Computed redesign of an antibody Fv against bS20

The target is small ribosomal subunit protein bS20 from Chloroflexota, and the sequence used may be only one domain of it.

Target sequence: MPSIRSARVSNRRMLRNRSIRRSIRTYRTNAQRAFETGSLDESRTAASLVTRVLDKAARKGVIHPNKAARLKSRIAKKLNSIVS

Starting Fv, numbered sequentially along each chain, with H: for heavy and L: for light: VH: EVKLVESGEGLVKPGGSLKLSCAASGFTFSHRAMSWVRQTPEKRLDWVAYIGYEGSYIYYADTVKGRFTISRDNARNTLYLQMSSLKSEDTAMYYCTRSDIRVNPRVFDVWGTGTTVTVSS VL: DIVMTQSQKFMSTSVGDRVSVTCKASQNIGSSLAWYQQKSGQSPKVVIYSASNRYSGVPDRFTGSGSGTDFTLTISNVQSEDLAEYFCHQHSGFPVTFGGGTKLEIK

Modelled complex:
């Protein structure tokens, strides 16, 4: 049976992970807007911010490192497509 | 060579409808944001509408909002402008334009030759 | 909307002269201004972006300057092929807006 302290730790981890996942969605949405309507400089900045959030999420165990790498690769491909 | 060719010119009465097309060639159309810009008989340039490269982000000038619809078919390399409820002040040469990629999508680095829309009684 | 004003509708000059076309924005747009050249019977062509940067193939005699609300396109050593209408254009946000144009005439 989990203790009260064990239940409190599990709850804090769940809330942190939800916050990080919500942040990923926000940064990815902002990057797509920048790719579609912003300058190249704005697009590069937005892509960098997504990369930082994905790296953080992988370090915290919120997403698997392979998923973070795949999502970073997709962002880089989108950025490259708007210059070619 | 990079080319944008508009078609669909017409003479319509007020309240009428018209659809313009723009055929793109010489670049990867699906990677570039596009706009319609019109030039009035007085030579004033008015931006009309903008569409992002995936078609998810669309902006209109207030003067055409609710009456005009910009769309694109990336498989056919074609940009469209569906115009309805046309007014005499919509009379202009309509240009298809491509957004610049190095600076800002609101700078238009390629312009078509234009197609004429005339709205008169 | 950001109103772009070109107060001079016509300007006359001579080959070899220096001429300046002015443009005023109704609010601060930083350096987010482009200049378009339109020769008779042709589509507009962008010549300057971000207030002062020339597009490839634009002669060095075309110089853009200004920031904030006041902008200038200067053409030094004017040539006969510079006979055109010049439009300023803000690219800081939607809606995108243009100035009314300045027609450059050669005496």

The structures and binding effects described here are all model predictions, not experimental findings.

The first variant combined three mutations: H: tyrosine 57 to lysine, H: isoleucine 101 to leucine and L: phenylalanine 94 to tyrosine. It ranked far lower than the starting design, which remained the reference. H:Tyr57, in CDR-H2, had rested on target residues Gln32, Arg33, Glu36 and Thr37, and H:Ile101, in CDR-H3, on target Ile82. L:Phe94 had no lasting contact with the target. The model found no dependable placement for the variant, so its contacts cannot be compared. One likely problem is that lysine lacks the aromatic ring that tyrosine laid across the helix, but the mutations were not separated.

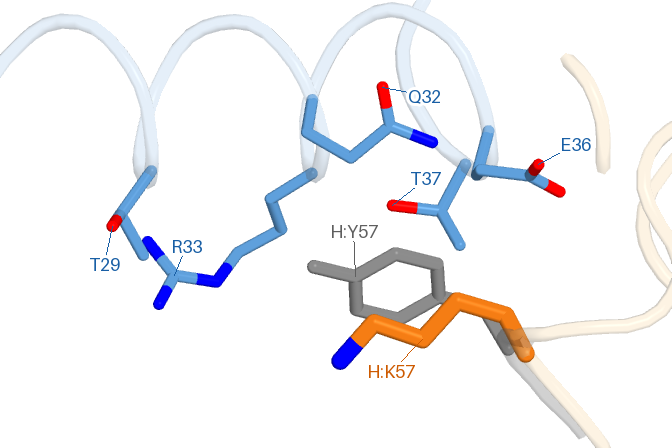
H: tyrosine 57 to lysine, with target residues Gln32, Arg33, Glu36 and Thr37; the old side chain is gray, the new one orange and the target blue. Each close-up shows one of several predicted models, with close polar atoms joined by dashes; only those that persist from model to model count as bonds in the text.

The next variant paired H: tyrosine 53 to phenylalanine with H: tyrosine 57 to lysine. It too was expected to be a much weaker binder, and the reference stood. H:Tyr53, also in CDR-H2, had contacted target Phe35, Glu36 and Ile82, with its backbone hydrogen-bonded to Glu36. Phenylalanine keeps the ring and loses only the hydroxyl, so the lysine at 57 may be the more disruptive change. That is an inference, since the modelled pose was again unreliable and neither mutation was tried alone.

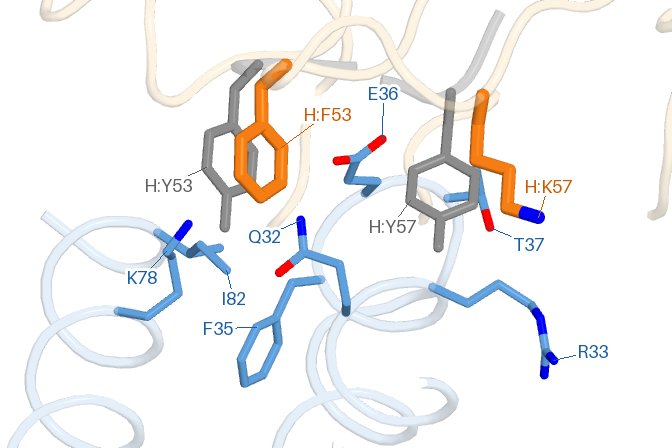
H: tyrosine 53 to phenylalanine and H: tyrosine 57 to lysine, with target residues Phe35, Glu36, Thr37 and Ile82.

H: glutamate 54 to asparagine was then joined to H: valine 103 to tyrosine. This variant scored below the reference, by less than the two before it, and was not kept. H:Glu54 had reached target Gln32 with a side-chain hydrogen bond and Glu36 with a backbone one, despite sitting near the like charge of Glu36. H:Val103, in CDR-H3, had only a slight contact with target Ser39. Asparagine removes the like charge, yet this brought no predicted benefit. Its shorter side chain may reach Gln32 less well, though the uncertain pose leaves this open, as it does the part played by the tyrosine.

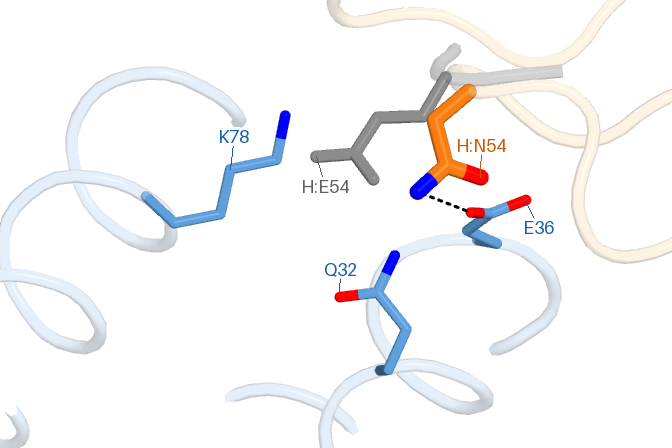
H: glutamate 54 to asparagine, with target residues Gln32, Glu36 and Lys78.

A single mutation followed, H: glycine 52 to tyrosine, and the variant ranked far below the reference, which was unchanged. H:Gly52 lies in CDR-H2, where it only grazed target Glu36. No trustworthy position emerged for the new side chain. Because nothing else was altered, the loss belongs to this mutation. The probable reason is size: a large ring was put where the smallest residue had sat close to the target.

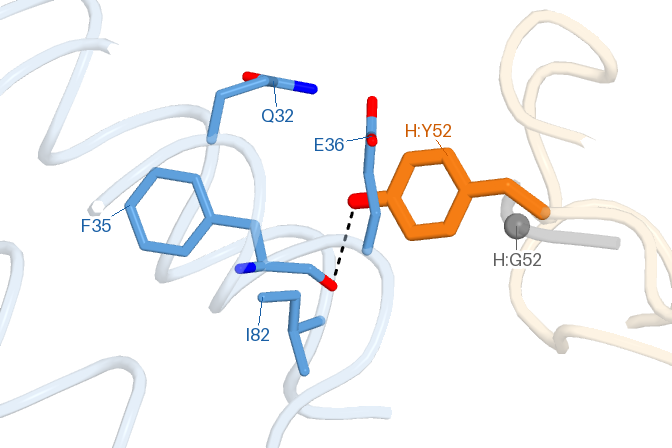
H: glycine 52 to tyrosine, with target residues Gln32, Phe35, Glu36 and Ile82.

Two CDR-H3 mutations came next, H: isoleucine 101 to methionine and H: asparagine 104 to aspartate. The variant ranked higher than the starting design and became the new reference. H:Met101 kept the contact with target Ile82. At 104, a slight touch on target Ser39 became a fuller contact, although the new aspartate sat near the like charge of target Glu42. Elsewhere, H:Arg106 formed a salt bridge with Glu42 and gave up its hydrogen bond to the backbone of target Thr37, while H:Glu54 lost its hydrogen bond to Gln32. The new salt bridge may explain the gain, but the two mutations cannot be given separate credit.

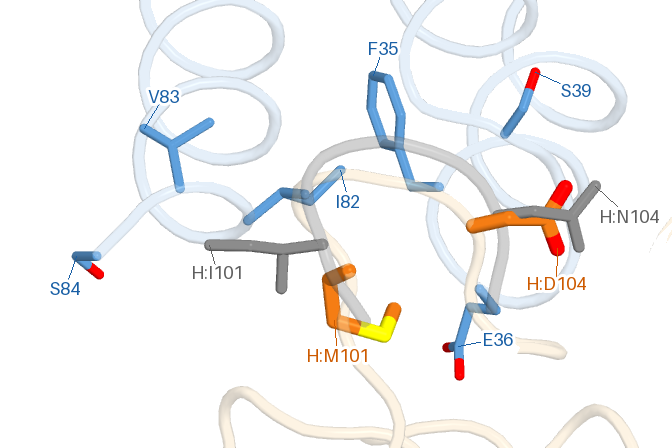
H: isoleucine 101 to methionine and H: asparagine 104 to aspartate, with target residues Glu36, Ser39, Ile82 and Val83.

H: proline 105 to asparagine was made alone on that design. It was expected to be a stronger binder and replaced the reference. H:Pro105 had rested on target Thr37 and Gly38. H:Asn105 touched Glu36 and Thr37, and its side chain hydrogen-bonded to the backbone of target Phe35 and Gly38, with a further backbone-to-backbone hydrogen bond to Gly38. H:His31 lost its packing against target Ser81. The gain probably reflects asparagine's polar side chain, which can hydrogen-bond to exposed target backbone where proline's cannot.

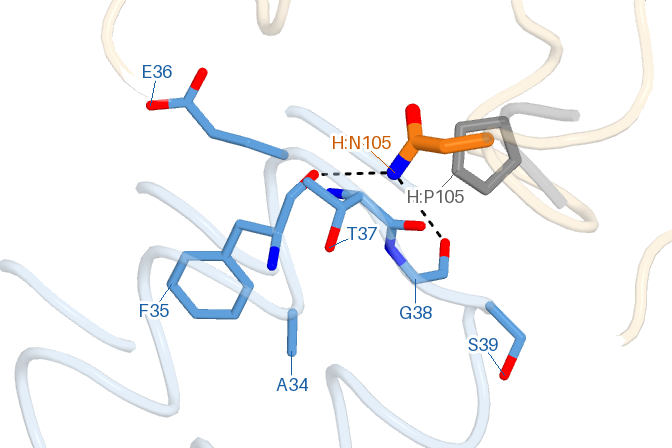
H: proline 105 to asparagine, with target residues Phe35, Glu36, Thr37 and Gly38.

Another variant carried H: tyrosine 50 to arginine, H: glutamate 54 to tyrosine and H: arginine 106 to asparagine. It scored far below the reference and was dropped. H:Tyr50, in CDR-H2, had contacted target Thr37 and hydrogen-bonded through its side chain to the backbone of Glu36. H:Glu54 had kept its backbone hydrogen bond to Glu36, and H:Arg106 its salt bridge with Glu42. The model could not place the new side chains with confidence. Asparagine is uncharged and cannot form that salt bridge, a plausible part of the loss, but three mutations were made together.

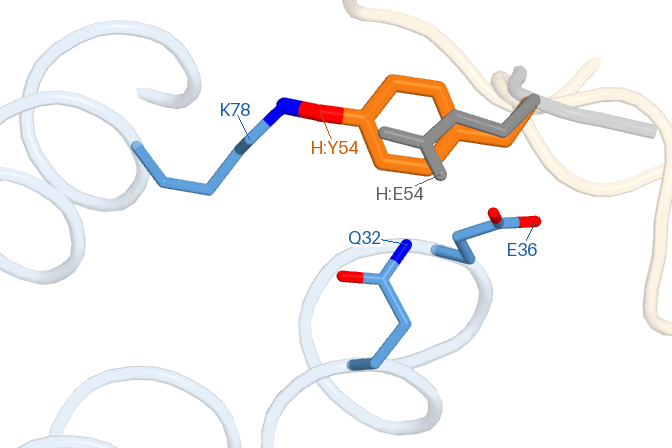
H: glutamate 54 to tyrosine, with target residues Gln32, Glu36 and Lys78.

H: methionine 101 to glutamate and H: aspartate 104 to glutamate were tested together. This variant ranked far lower, leaving the reference as it was. H:Met101 had lain against target Ile82, and H:Asp104 against target Ser39. No reliable arrangement was predicted for either glutamate. A charged side chain is a poor match for the greasy surface of Ile82, which probably counted against the change at 101. At 104 the charge was the same and the side chain longer, and its separate effect is unknown.

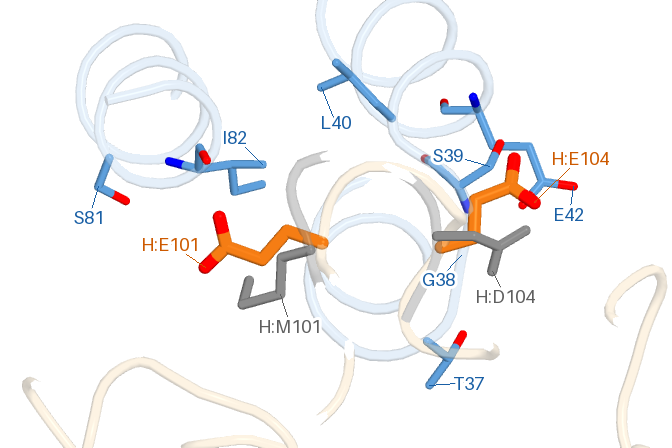
H: methionine 101 to glutamate and H: aspartate 104 to glutamate, laid onto the earlier design's pose, with target residues Ser39, Leu40, Glu42 and Ile82.

H: tyrosine 50 to phenylalanine, made alone, scored level with the reference, which was retained. The phenylalanine kept the contact with target Thr37 but lost the side-chain hydrogen bond to the backbone of Glu36. The two residues differ only by a hydroxyl, so that hydrogen bond appears to add little to predicted binding, while the shared ring is enough to hold the position.

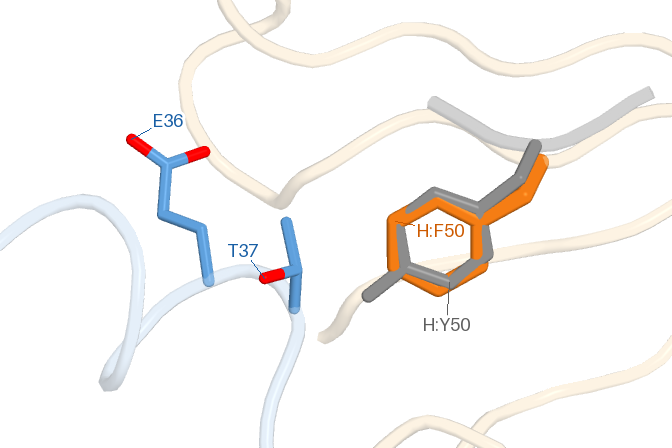
H: tyrosine 50 to phenylalanine, with target residues Glu36 and Thr37.

The same position was altered again, H: tyrosine 50 to tryptophan, along with H: arginine 106 to histidine. The variant was expected to be a much weaker binder, and the reference did not change. At stake were the contact of H:Tyr50 with target Thr37 and the salt bridge from H:Arg106 to Glu42. The modelled pose was too uncertain to show what replaced them. Tryptophan is bulkier than tyrosine, and histidine is a shorter, less dependable positive charge than arginine. Either could have done harm.

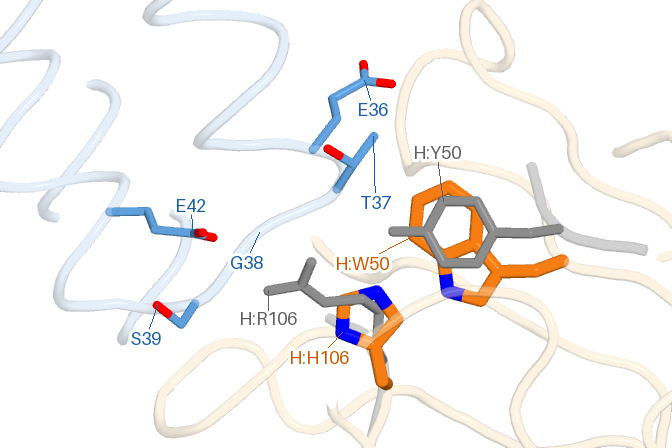
H: tyrosine 50 to tryptophan and H: arginine 106 to histidine, with target residues Glu36, Thr37, Gly38 and Glu42.

H: tyrosine 59 to glutamate was a single mutation at the end of CDR-H2. It ranked below the reference and was not adopted. H:Tyr59 had rested on target Thr37, and the glutamate made no lasting contact. H:Glu54 gained a salt bridge with target Lys78 but lost its backbone hydrogen bond to and packing against Glu36. H:Tyr57 lost its contact with Gln32, and H:Arg106 regained a hydrogen bond to the backbone of Thr37. The new polar contacts evidently did not compensate, probably because the aromatic contact at 59 was gone.

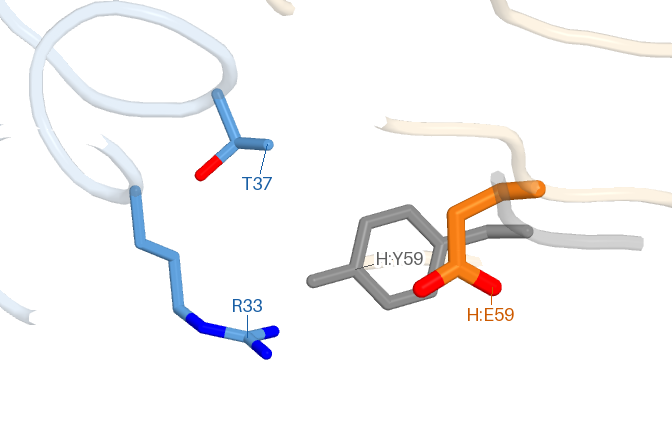
H: tyrosine 59 to glutamate, with target residues Arg33 and Thr37.

One variant returned H: methionine 101 to isoleucine and added L: serine 32 to histidine and L: serine 92 to threonine. It ranked higher and became the reference. H:Ile101 now touched target Phe35, Ser39, Leu40, Ile82 and Val83, and its backbone hydrogen-bonded to that of Leu40, a bond formerly made by H:Val103. H:His31 settled against Ser81 and Ile82, and the side chain of H:Arg32 hydrogen-bonded to the backbone of Ile82. Neither light-chain residue had a lasting target contact before or after. The wider nonpolar contact at 101 is a reasonable explanation, but the light-chain mutations were never tested apart.

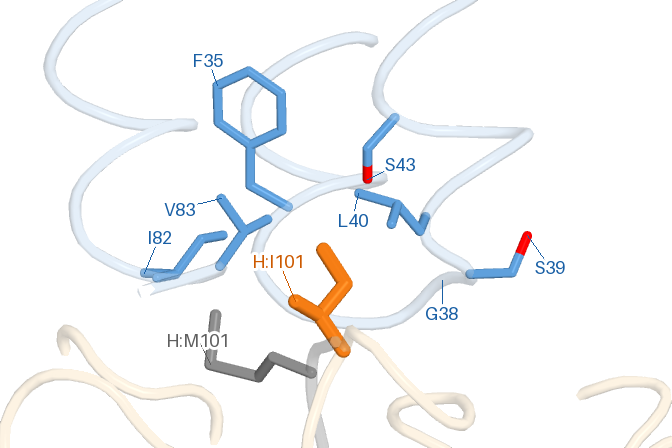
H: methionine 101 to isoleucine, with target residues Phe35, Leu40, Ile82 and Val83.

H: tyrosine 53 to asparagine, H: tyrosine 57 to tryptophan and H: arginine 106 to lysine made up another variant. It scored far below the reference and was set aside. H:Asn53 kept the backbone hydrogen bond to Glu36 but lost the contacts with Phe35 and Ile82 and the side-chain hydrogen bond to Gln32. H:Trp57 still covered Arg33, Glu36 and Thr37, though not Gln32. H:Lys106 exchanged the salt bridge with Glu42 for a hydrogen bond to the backbone of Thr37, and H:His31 lost its target contacts. The missing ring at 53 probably mattered, but the shares cannot be divided.

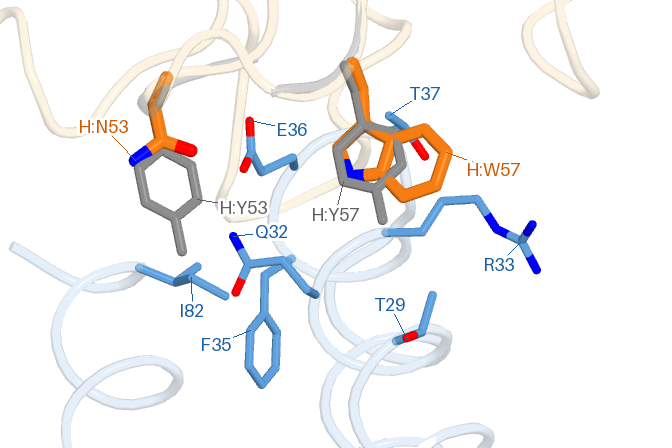
H: tyrosine 57 to tryptophan and H: tyrosine 53 to asparagine, with target residues Gln32, Arg33, Phe35, Glu36 and Ile82.

H: tyrosine 53 to lysine was combined with H: aspartate 104 to valine. The variant ranked far lower, and the reference was kept. The mutations replaced the tyrosine that bridged Phe35, Glu36 and Ile82 and the aspartate resting on Ser39. Neither new side chain was placed convincingly. Lysine has no aromatic ring to set against Phe35 and Ile82, a likely weakness, while the effect of valine remains unresolved.

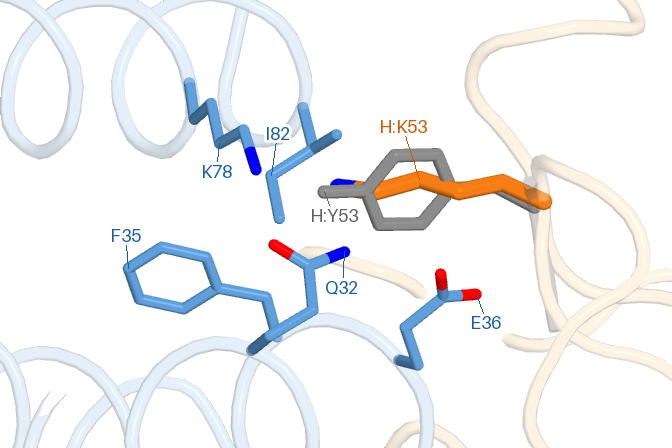
H: tyrosine 53 to lysine, laid onto the earlier design's pose, with target residues Gln32, Phe35, Glu36 and Ile82.

H: glutamate 54 to leucine, H: asparagine 105 to serine and H: arginine 106 to glycine were made together. The result was expected to be a much weaker binder and was not carried forward. The reference had relied on H:Asn105 for hydrogen bonds to the backbone of Phe35 and Gly38, and on H:Arg106 for the salt bridge with Glu42. The variant's pose was not dependable. Glycine has no side chain with which to reach Glu42, which may account for part of the loss.

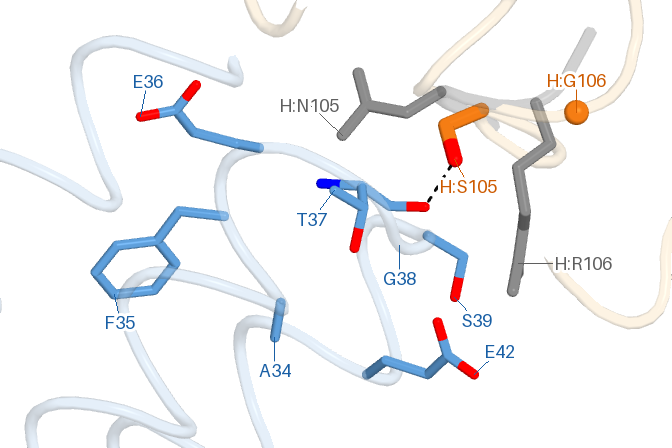
H: asparagine 105 to serine and H: arginine 106 to glycine, with target residues Phe35, Thr37, Gly38 and Glu42.

The best design overall was therefore the one with H:Ile101 restored. It differs from the start by H:Asp104, H:Asn105, L:His32 and L:Thr92, and it ranked far above it.

Best design: VH: EVKLVESGEGLVKPGGSLKLSCAASGFTFSHRAMSWVRQTPEKRLDWVAYIGYEGSYIYYADTVKGRFTISRDNARNTLYLQMSSLKSEDTAMYYCTRSDIRVDNRVFDVWGTGTTVTVSS VL: DIVMTQSQKFMSTSVGDRVSVTCKASQNIGSHLAWYQQKSGQSPKVVIYSASNRYSGVPDRFTGSGSGTDFTLTISNVQSEDLAEYFCHQHTGFPVTFGGGTKLEIK

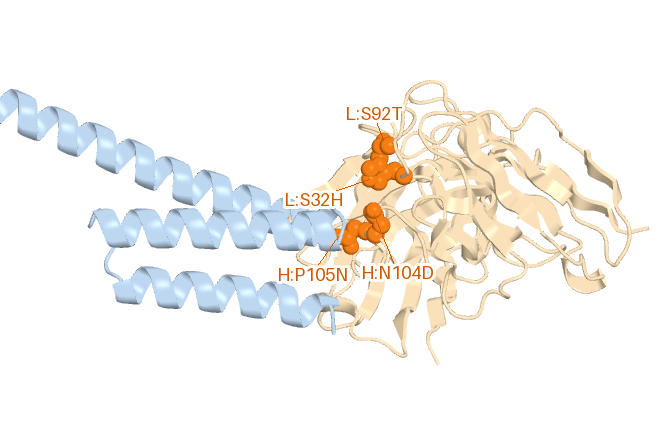
The whole final complex, with the target pale blue, the binder pale orange and the side chains that differ from the start shown as orange spheres.

For this target, the predictions favor a heavy-chain interface. In CDR-H2, they favor aromatic rings at H:50, H:53, H:57 and H:59 against the stretch from Gln32 to Thr37. The evidence is clearest at 59, where glutamate alone ranked lower, and at 50, where phenylalanine matched tyrosine. At 53 and 57 every replacement came with others. H:52 should stay small. Glutamate is the safer choice at H:54, although its alternatives were never isolated.

In CDR-H3, H:101 should be nonpolar to meet Ile82 and its neighbors, with isoleucine in the best design. Asparagine at H:105 has the firmest support, as a lone mutation that reached the target backbone at Phe35 and Gly38. Arginine at H:106 suits Glu42, and all four replacements fell in combinations that ranked far lower. Aspartate at H:104 came with a gain, but its own share is unknown, as is that of the light-chain mutations. The main things to avoid are bulk at H:52, an acid at H:59 and, more tentatively, an acid at H:101 or the loss of arginine at H:106.